# Tuning a nanobody against a Burkholderiales cupin domain

The starting design is a 118-residue nanobody that sits across an N-terminal stretch and neighboring strands of its target, a cupin domain protein from Burkholderiales. Every structure and binding verdict here comes from computation, not measurement.

Target sequence: MTPEYKIQFEQMEWVEVGDGMRFKRFQQDELQLRLVEWDKAMVHPNWCLKGHIGYMVEGEVEIDIAGKVFNYKKGDVFVLPDGEAHKHRPKVLTEKAQFFAVEKVS

Starting nanobody: QVQLVESGGGLVQPGGSLRLSCVASGFTLSGSFVNWFRQAPGKEREFVAGVDMQYGDLYYADSVKGRFTVSRDDAKNTVYLQMNSLKPEDTGVYYCKRIKLGTKDALWGQGTQVTVSS

The predicted pose of the binder on its target:
């Protein structure tokens, strides 16, 4: 089976899911690729335990990682392993923030 | 011709239930996102709920969580929106929208009216 070597997000429609979030999504094998956009309306009441590796495309966010707060802006990479020890909650600081992420699909 | 057709709208009392259908003709819904939107008079169209037909993920706006449920019948090429505990604020025209995954191909239905009133 030939995998897809080039993913063109520009050829995809945004999936709007409300609450300040929309995304484009591609899954191949055990990996999911997402282009995610948040706006300031996005609310994160709960901790996320799922690992993400992402690259900030636009805007600025804070990520609370198990009680420590880190700032990420265009060009920065966040590396969040799976598990409770690395639980995280983001907060959008700019009008919009956009990032690319690679995630394992269990 | 390809089309999406919504049905099942009507007049219902607060606390009541309705089930909307979104039926696709001329294409299959597999490989699509199918989303429900609604538009109240004088307001912009807003997301209500949706389903990724390929992976099975379900999405709900906070305002409808616990009250609305999306389901599907692949044999009938249909997506449903079960609306329970309806409130006057749920009044509006409900549209389904289909996005073919990995493309810019998007299609809207014509809408079905839901009115929640005493």

Numbering is sequential along each chain, not antibody-style. The binder's Phe33 (CDR1), Phe47 (framework) and Tyr59 (CDR2) cover a patch formed largely by target Val15, Val17 and Phe23. In CDR2, Asp52 and Asp57 form salt bridges with target Arg25, while the CDR3 backbone hydrogen-bonds to that of target Gln11 and Glu13.

Each step mutates the parent, meaning the best design so far.

## Step 1: Tyr55→Ile/Ile99→Val/Ala106→Ser

The binder's Tyr55 rests against target Arg25 and Gln27. In CDR3, Ile99 lies on target Glu13, and Ala106 makes no lasting contact. With these mutations, predicted binding rises, and the variant becomes the parent.

Ile55 now meets target Arg25 and Val105, Val99 also reaches target Val15, and Ser106 grazes Glu13. The binder's Gln54 gains a hydrogen bond to Arg25 as Asp57 loses its salt bridge, and its Lys104 bonds to the target's Glu10 backbone. Better nonpolar packing may explain the gain, though no mutation can be credited alone.

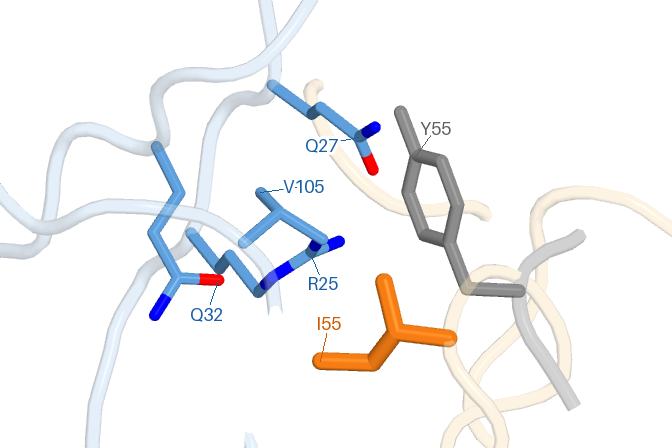
Tyr55→Ile near target Arg25, Gln27 and Val105, with the old side chain gray, the new one orange and target residues blue. The close-ups each come from a single predicted structure, whose polar contacts are dashed; the text goes by what most predictions agree on, which may be fewer bonds.

## Step 2: Thr103→Val/Ser106→Lys

Thr103 pairs its backbone with target Glu13, which the binder's Ser106 just brushes. The mutations make the binder far less sticky in the model.

No reliable pose emerges. Valine keeps the backbone groups, so the earlier contacts don't explain this; losing the hydroxyl or adding a long lysine might disturb the loop.

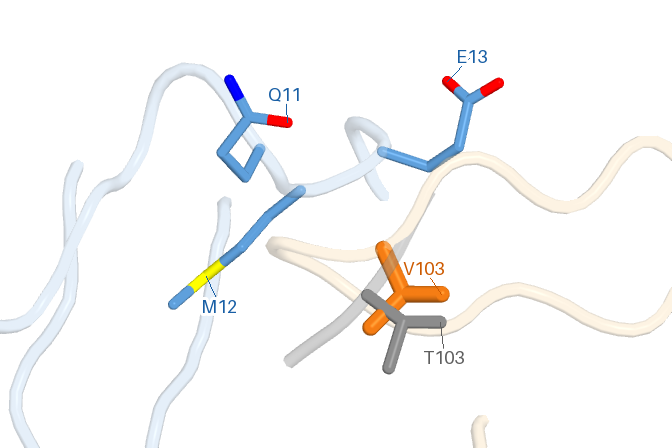
Thr103→Val overlaid on the parent's pose, beside target Gln11, Met12 and Glu13.

## Step 3: Gln54→Glu/Ile55→Glu/Val99→Ile

Gln54 hydrogen-bonds to target Arg25, Ile55 sits on Arg25 and Val105, and Val99 on Glu13 and Val15. The binder bearing these mutations is predicted to engage less tightly than the parent.

Both glutamates only skim the target, while Ile99 keeps valine's contacts. A new salt bridge from binder Lys65 to target Asp19 does not compensate. Extra negative charge near Arg25 seems a poor trade for a hydrogen bond and snug packing.

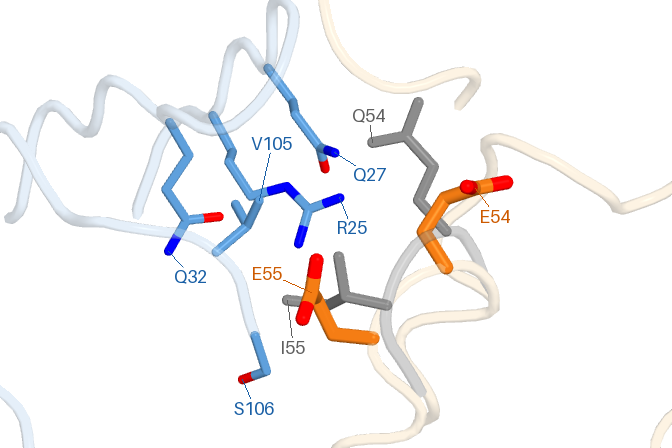
Gln54→Glu/Ile55→Glu near target Arg25, Gln27 and Val105.

## Step 4: Ile55→Asp/Thr103→Leu

Ile55 leans on target Arg25 and Val105; Thr103 makes the backbone link to target Glu13. The computed verdict is much weaker binding.

The variant cannot be placed with confidence. Aspartate probably suits Val105 poorly, and leucine lacks threonine's strand-favoring β-branch.

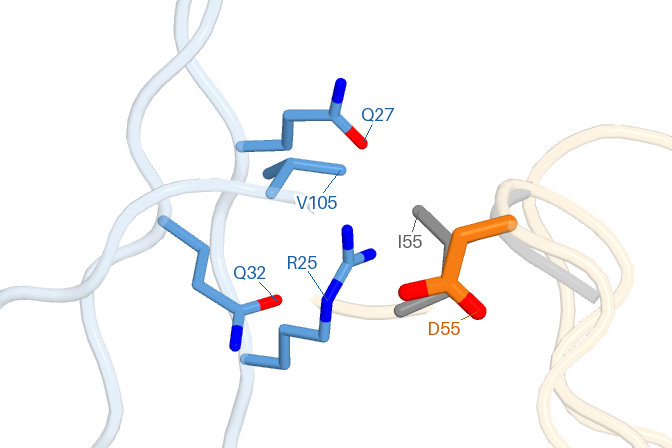
Ile55→Asp overlaid on the parent's pose, near target Arg25 and Val105.

## Step 5: Tyr59→Leu/Lys104→Gln

Tyr59 covers target Val17 and Phe23. Lys104 bonds to the backbone of target Glu10 and Gln11 and lies along Gln11 and Met12. Once both mutations are in, expected affinity is far lower.

The model finds no convincing complex. Leucine may cover the patch less well than a ring, and glutamine gives up a positive charge beside an acidic stretch.

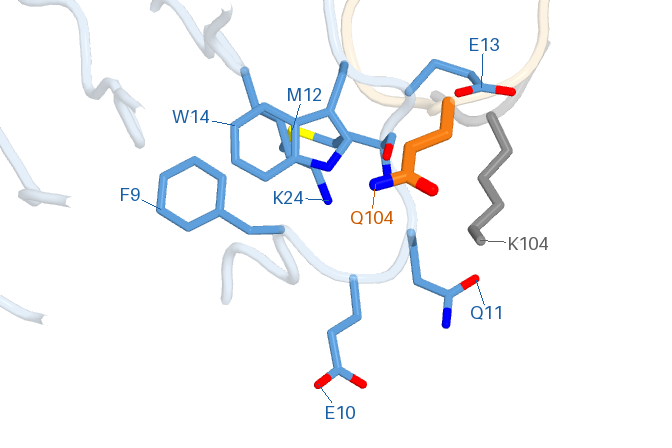
Lys104→Gln overlaid on the parent's pose, along target Glu10, Gln11 and Met12.

## Step 6: Asn35→Tyr/Ile55→Gln

Asn35, in CDR1, hydrogen-bonds to the backbone of target Glu16, and Ile55 contacts target Arg25 and Val105. With this pair, predicted binding drops.

Tyr35 keeps the Glu16 bond and adds packing on target Val15. Gln55 stays on Arg25 and bonds to target Gln27 and Gln32, while the binder's Ser106 bonds to target Glu13. However, the Val105 contact goes, as do binder Val99's contact with Val15 and binder Lys104's bond to Glu10. Exposed hydrogen bonds compete with water, so the new ones may not repay these losses.

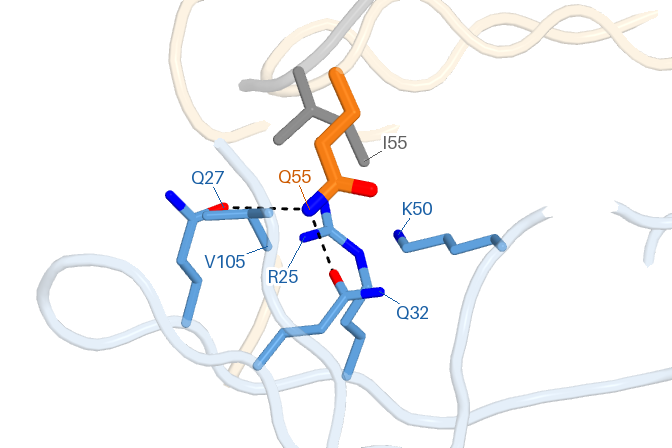
Ile55→Gln near target Arg25, Gln27, Gln32 and Val105.

## Step 7: Asp52→Phe/Tyr59→Leu/Val99→His

Asp52 pairs with target Arg25, while Tyr59 and Val99 together touch target Val17, Phe23, Val15 and Glu13. The mutations leave the modelled binder much less sticky.

Its placement becomes uncertain, plausibly because the salt bridge disappears just as the nonpolar packing is reshaped.

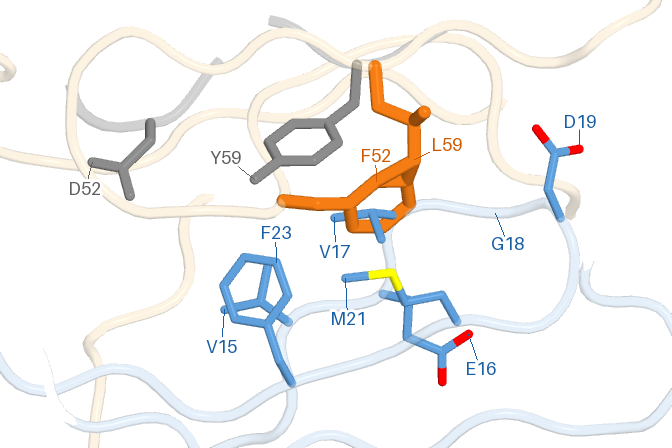
Asp52→Phe/Tyr59→Leu overlaid on the parent's pose, near target Val15, Val17 and Phe23.

## Step 8: Phe33→Trp/Asp52→Gly/Val99→Arg

Phe33 sits on target Val15, Val17 and Phe23, Asp52 pairs with Arg25, and Val99 touches Glu13 and Val15. This variant is predicted to hold far less tightly than the parent.

No dependable pose results. Glycine cannot form the salt bridge, and the two bulkier side chains may crowd Val15.

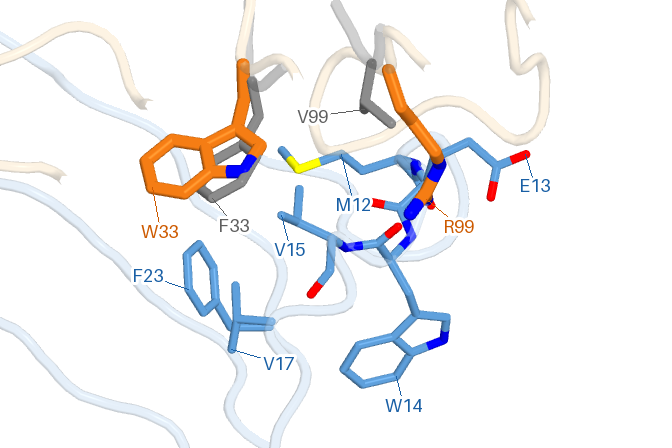
Phe33→Trp/Val99→Arg overlaid on the parent's pose, near target Glu13, Val15, Val17 and Phe23.

## Step 9: Asn35→Gly/Ser106→Asn

Asn35 bonds to the backbone of target Glu16, and the binder's Ser106 grazes target Glu13. The computed verdict is improved binding, so this becomes the parent.

Asn106 lies more fully against Glu13, but Gly35 makes no lasting contact and binder Val99 slips off target Val15. The contacts don't really explain the gain, though Asn35's hydrogen bond appears dispensable.

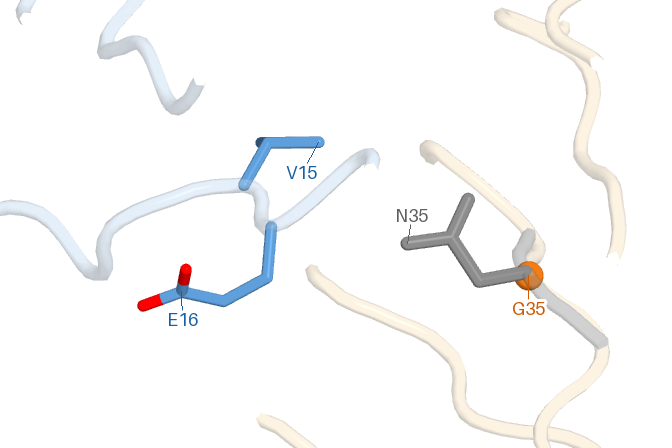
Asn35→Gly beside target Val15 and Glu16.

## Step 10: Leu101→Phe/Asn106→Ser

In CDR3, Leu101 only brushes target Val15 and Arg25, while Asn106 rests on target Glu13. With these mutations in place, expected affinity is higher, making this the new parent.

Phe101 settles against Arg25, Ser106 again just skims Glu13, and binder Val99 regains target Val15. Aromatic rings pair well with arginine's flat, charged end, a plausible reason, although the ring's effect is not isolated.

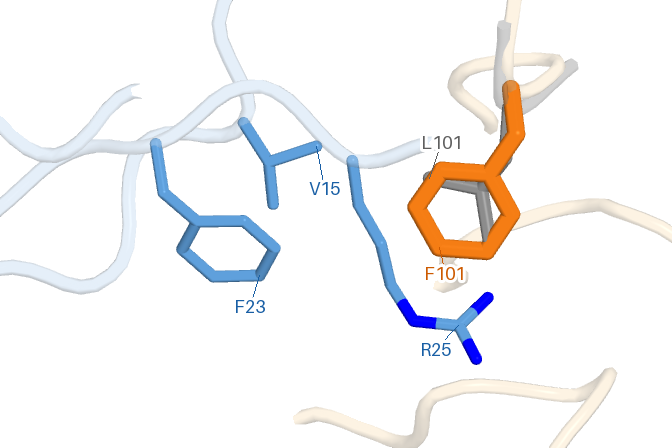
Leu101→Phe near target Val15, Phe23 and Arg25.

## Step 11: Phe33→His/Asp52→Glu/Asp57→Gly

Phe33 covers target Val15, Val17 and Phe23, Asp52 pairs with Arg25, and Asp57 now only grazes target Lys50. Predicted binding falls sharply with this set.

The model offers no trustworthy pose. Histidine is rather polar for that patch, and glutamate keeps the charge but may overshoot the salt bridge.

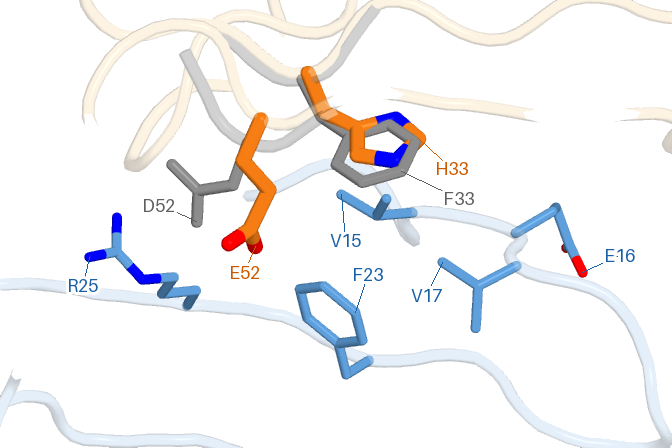
Phe33→His/Asp52→Glu near target Val15, Val17, Phe23 and Arg25.

## Step 12: Asp52→Leu/Lys104→Leu

Asp52 is target Arg25's charge partner, and Lys104 lies against target Gln11, backbone bonded to backbone. The two leucines make the binder far less sticky in the model.

No clear binding mode remains. Both mutations remove a charge that complements the nearby target surface, a likely cost.

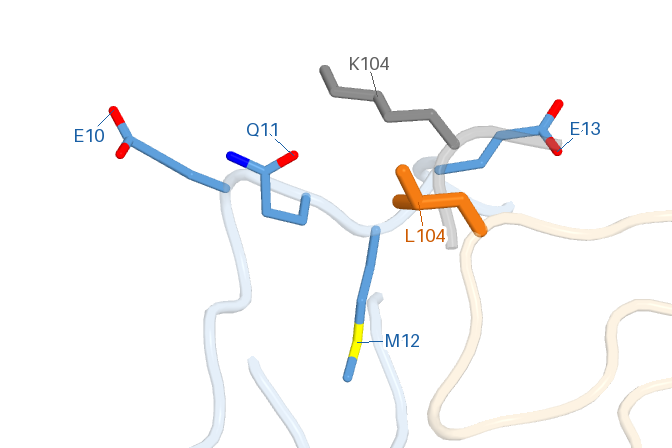
Lys104→Leu beside target Glu10, Gln11, Met12 and Glu13.

## Step 13: Asp52→Ser/Tyr59→Glu

Asp52 holds the salt bridge to target Arg25, and Tyr59 rests on target Val17 and Phe23. The binder carrying this pair is predicted to engage much more loosely than the parent.

Its position is unresolved. The negative charge effectively moves from beside an arginine to a greasy surface, which probably hurts at both sites.

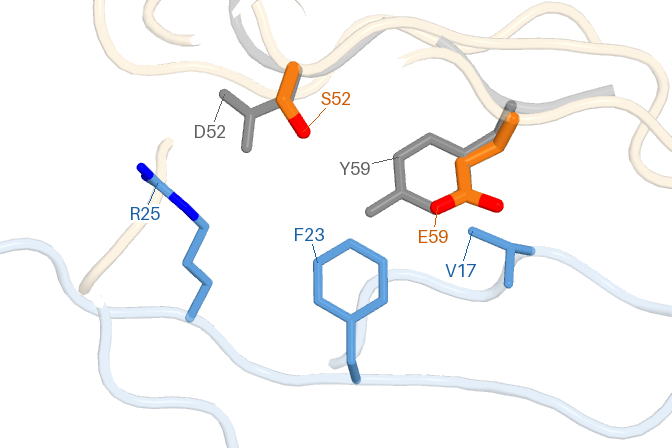
Asp52→Ser/Tyr59→Glu near target Val17, Phe23 and Arg25.

## Step 14: Asp57→Ser/Thr103→Pro

Asp57 lightly touches target Lys50, and Thr103 pairs its backbone with target Glu13. The computed verdict is greatly weakened binding.

There is no credible pose. Proline lacks a backbone NH and restricts the chain, so it is the likelier cause, though other Thr103 replacements also accompany large drops.

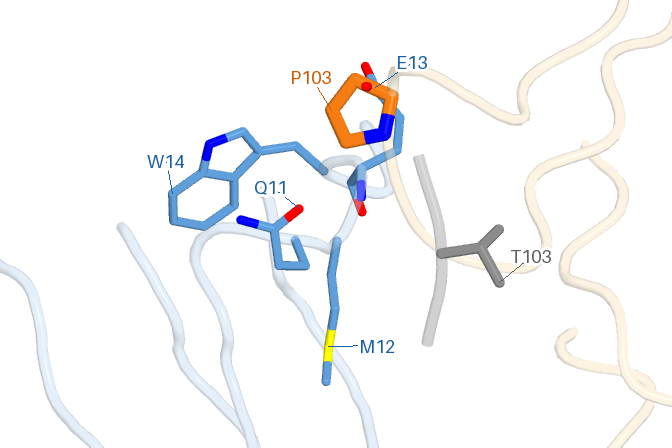
Thr103→Pro overlaid on the parent's pose, beside target Gln11, Met12 and Glu13.

## Step 15: Phe33→Lys/Tyr59→Ala/Gly102→Ser

Phe33 and Tyr59 share the target's nonpolar patch, while Gly102 skims target Gln11, Met12 and Arg25. After these mutations, expected affinity is much lower.

The complex is not reliably modelled. Removing both rings likely leaves the patch poorly covered, obscuring any effect of serine.

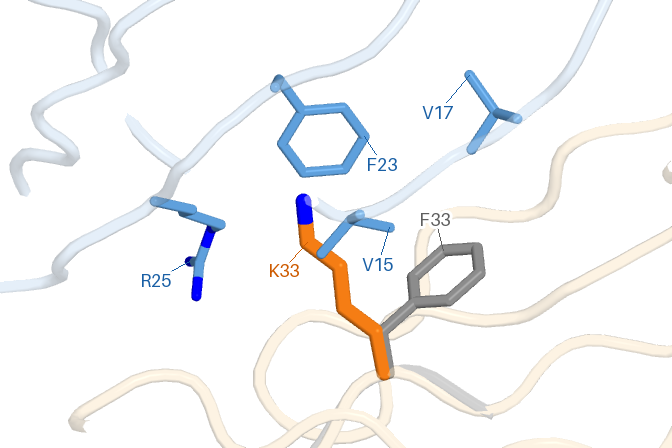
Phe33→Lys overlaid on the parent's pose, near target Val15, Val17 and Phe23.

## Step 16: Phe33→Tyr/Ser106→Gly

Phe33 contacts target Val15, Val17 and Phe23; the binder's Ser106 brushes target Glu13. With this pair, predicted binding drops steeply.

Tyr33 keeps both valines and bonds to the target's Glu16 backbone, but loses Phe23. Gly106 makes no lasting contact. Binder Phe47 gains packing on Glu16, and binder Lys97 a salt bridge with target Glu13. The hydroxyl may pull the ring off Phe23, or glycine may loosen CDR3; the contacts alone don't explain so large a drop.

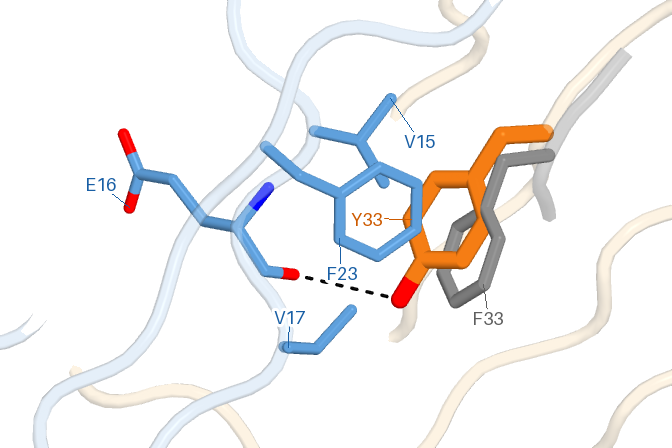
Phe33→Tyr near target Val15, Glu16, Val17 and Phe23.

## Step 17: Phe33→Val/Ile55→Gly/Lys104→Leu

Phe33 sits on the target's nonpolar patch, Ile55 on target Arg25 and Val105, and Lys104 on target Gln11. These mutations render the modelled binder far less sticky.

No firm pose is found. Valine and glycine are probably too small to preserve the packing, and the lysine's charge goes too.

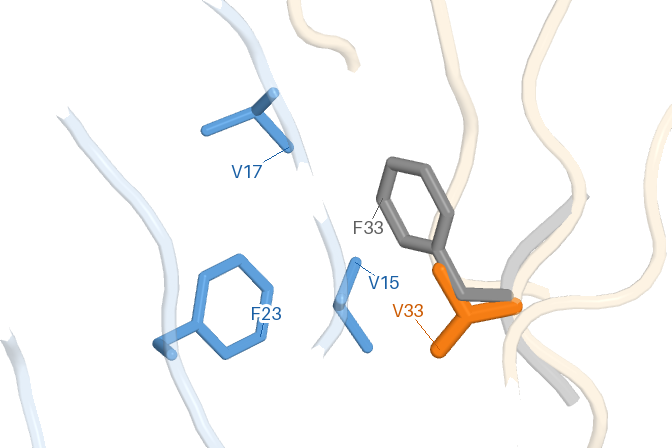
Phe33→Val overlaid on the parent's pose, near target Val15, Val17 and Phe23.

## Step 18: Ile55→Thr/Gly102→Asn/Lys104→Ile

Ile55 meets target Arg25 and Val105, Gly102 passes close to Gln11, Met12 and Arg25, and Lys104 pairs with Gln11. This variant is predicted to grip far less tightly than the parent.

Its placement is unreliable. Threonine offers less nonpolar surface, asparagine may not fit where glycine does, and isoleucine drops the charge; any could contribute.

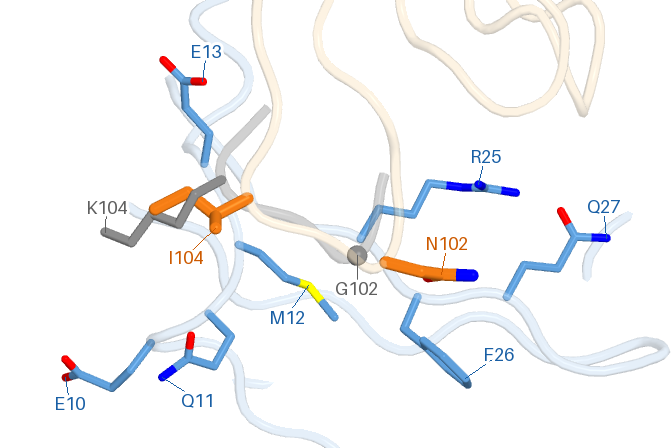
Gly102→Asn/Lys104→Ile near target Glu10, Gln11, Met12 and Arg25.

## Step 19: Phe33→Lys/Tyr59→Asp

Both original rings lie on target Val17 and Phe23, with Phe33 also reaching Val15. The computed verdict is much weaker binding.

The model settles on no convincing pose. Burying charged groups against hydrophobic side chains is costly, which probably explains it.

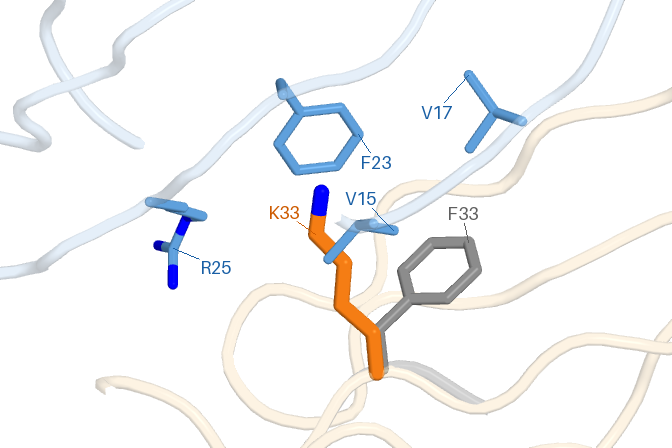
Phe33→Lys overlaid on the parent's pose, beside target Val15, Val17 and Phe23.

## What this target wants from a binder

The best design comes from step 10 and differs from the start by Asn35→Gly/Tyr55→Ile/Ile99→Val/Leu101→Phe/Ala106→Ser. Its interface is modelled with confidence, and its predicted binding is far better than the starting design's.

Final nanobody: QVQLVESGGGLVQPGGSLRLSCVASGFTLSGSFVGWFRQAPGKEREFVAGVDMQIGDLYYADSVKGRFTVSRDDAKNTVYLQMNSLKPEDTGVYYCKRVKFGTKDSLWGQGTQVTVSS

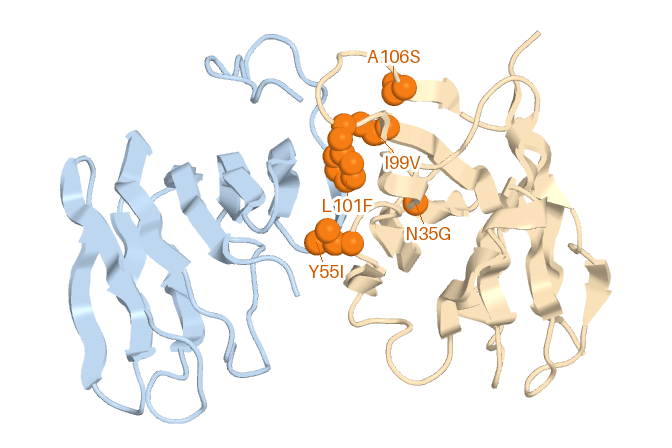
The final complex, with the target pale blue, the binder pale orange and side chains that differ from the start as orange spheres.

The predictions favor aromatic cover for target Val15, Val17 and Phe23, supplied by the binder's Phe33 and Tyr59 and flanked by its Phe47 and Val99. Around target Arg25, they favor a short acid at binder position 52, a neutral hydrogen-bonding side chain at 54, a branched nonpolar one at 55 that also reaches target Val105, and a ring at 101. In CDR3, they favor keeping Gly102, Thr103 and Lys104, the segment that pairs with the backbone of target Gln11 and Glu13. Binder position 35 can do without a side chain, and 106 accepts serine or asparagine.

The predictions argue against charged or small residues on the nonpolar patch, extra acids at binder positions 54 and 55, and trading packing for exposed hydrogen bonds. Every variant that alters binder position 33, 52, 59, 102, 103 or 104 is predicted to bind far worse. Since mutations always come in groups, these preferences are inferences, but those are the positions the predictions most favor leaving alone.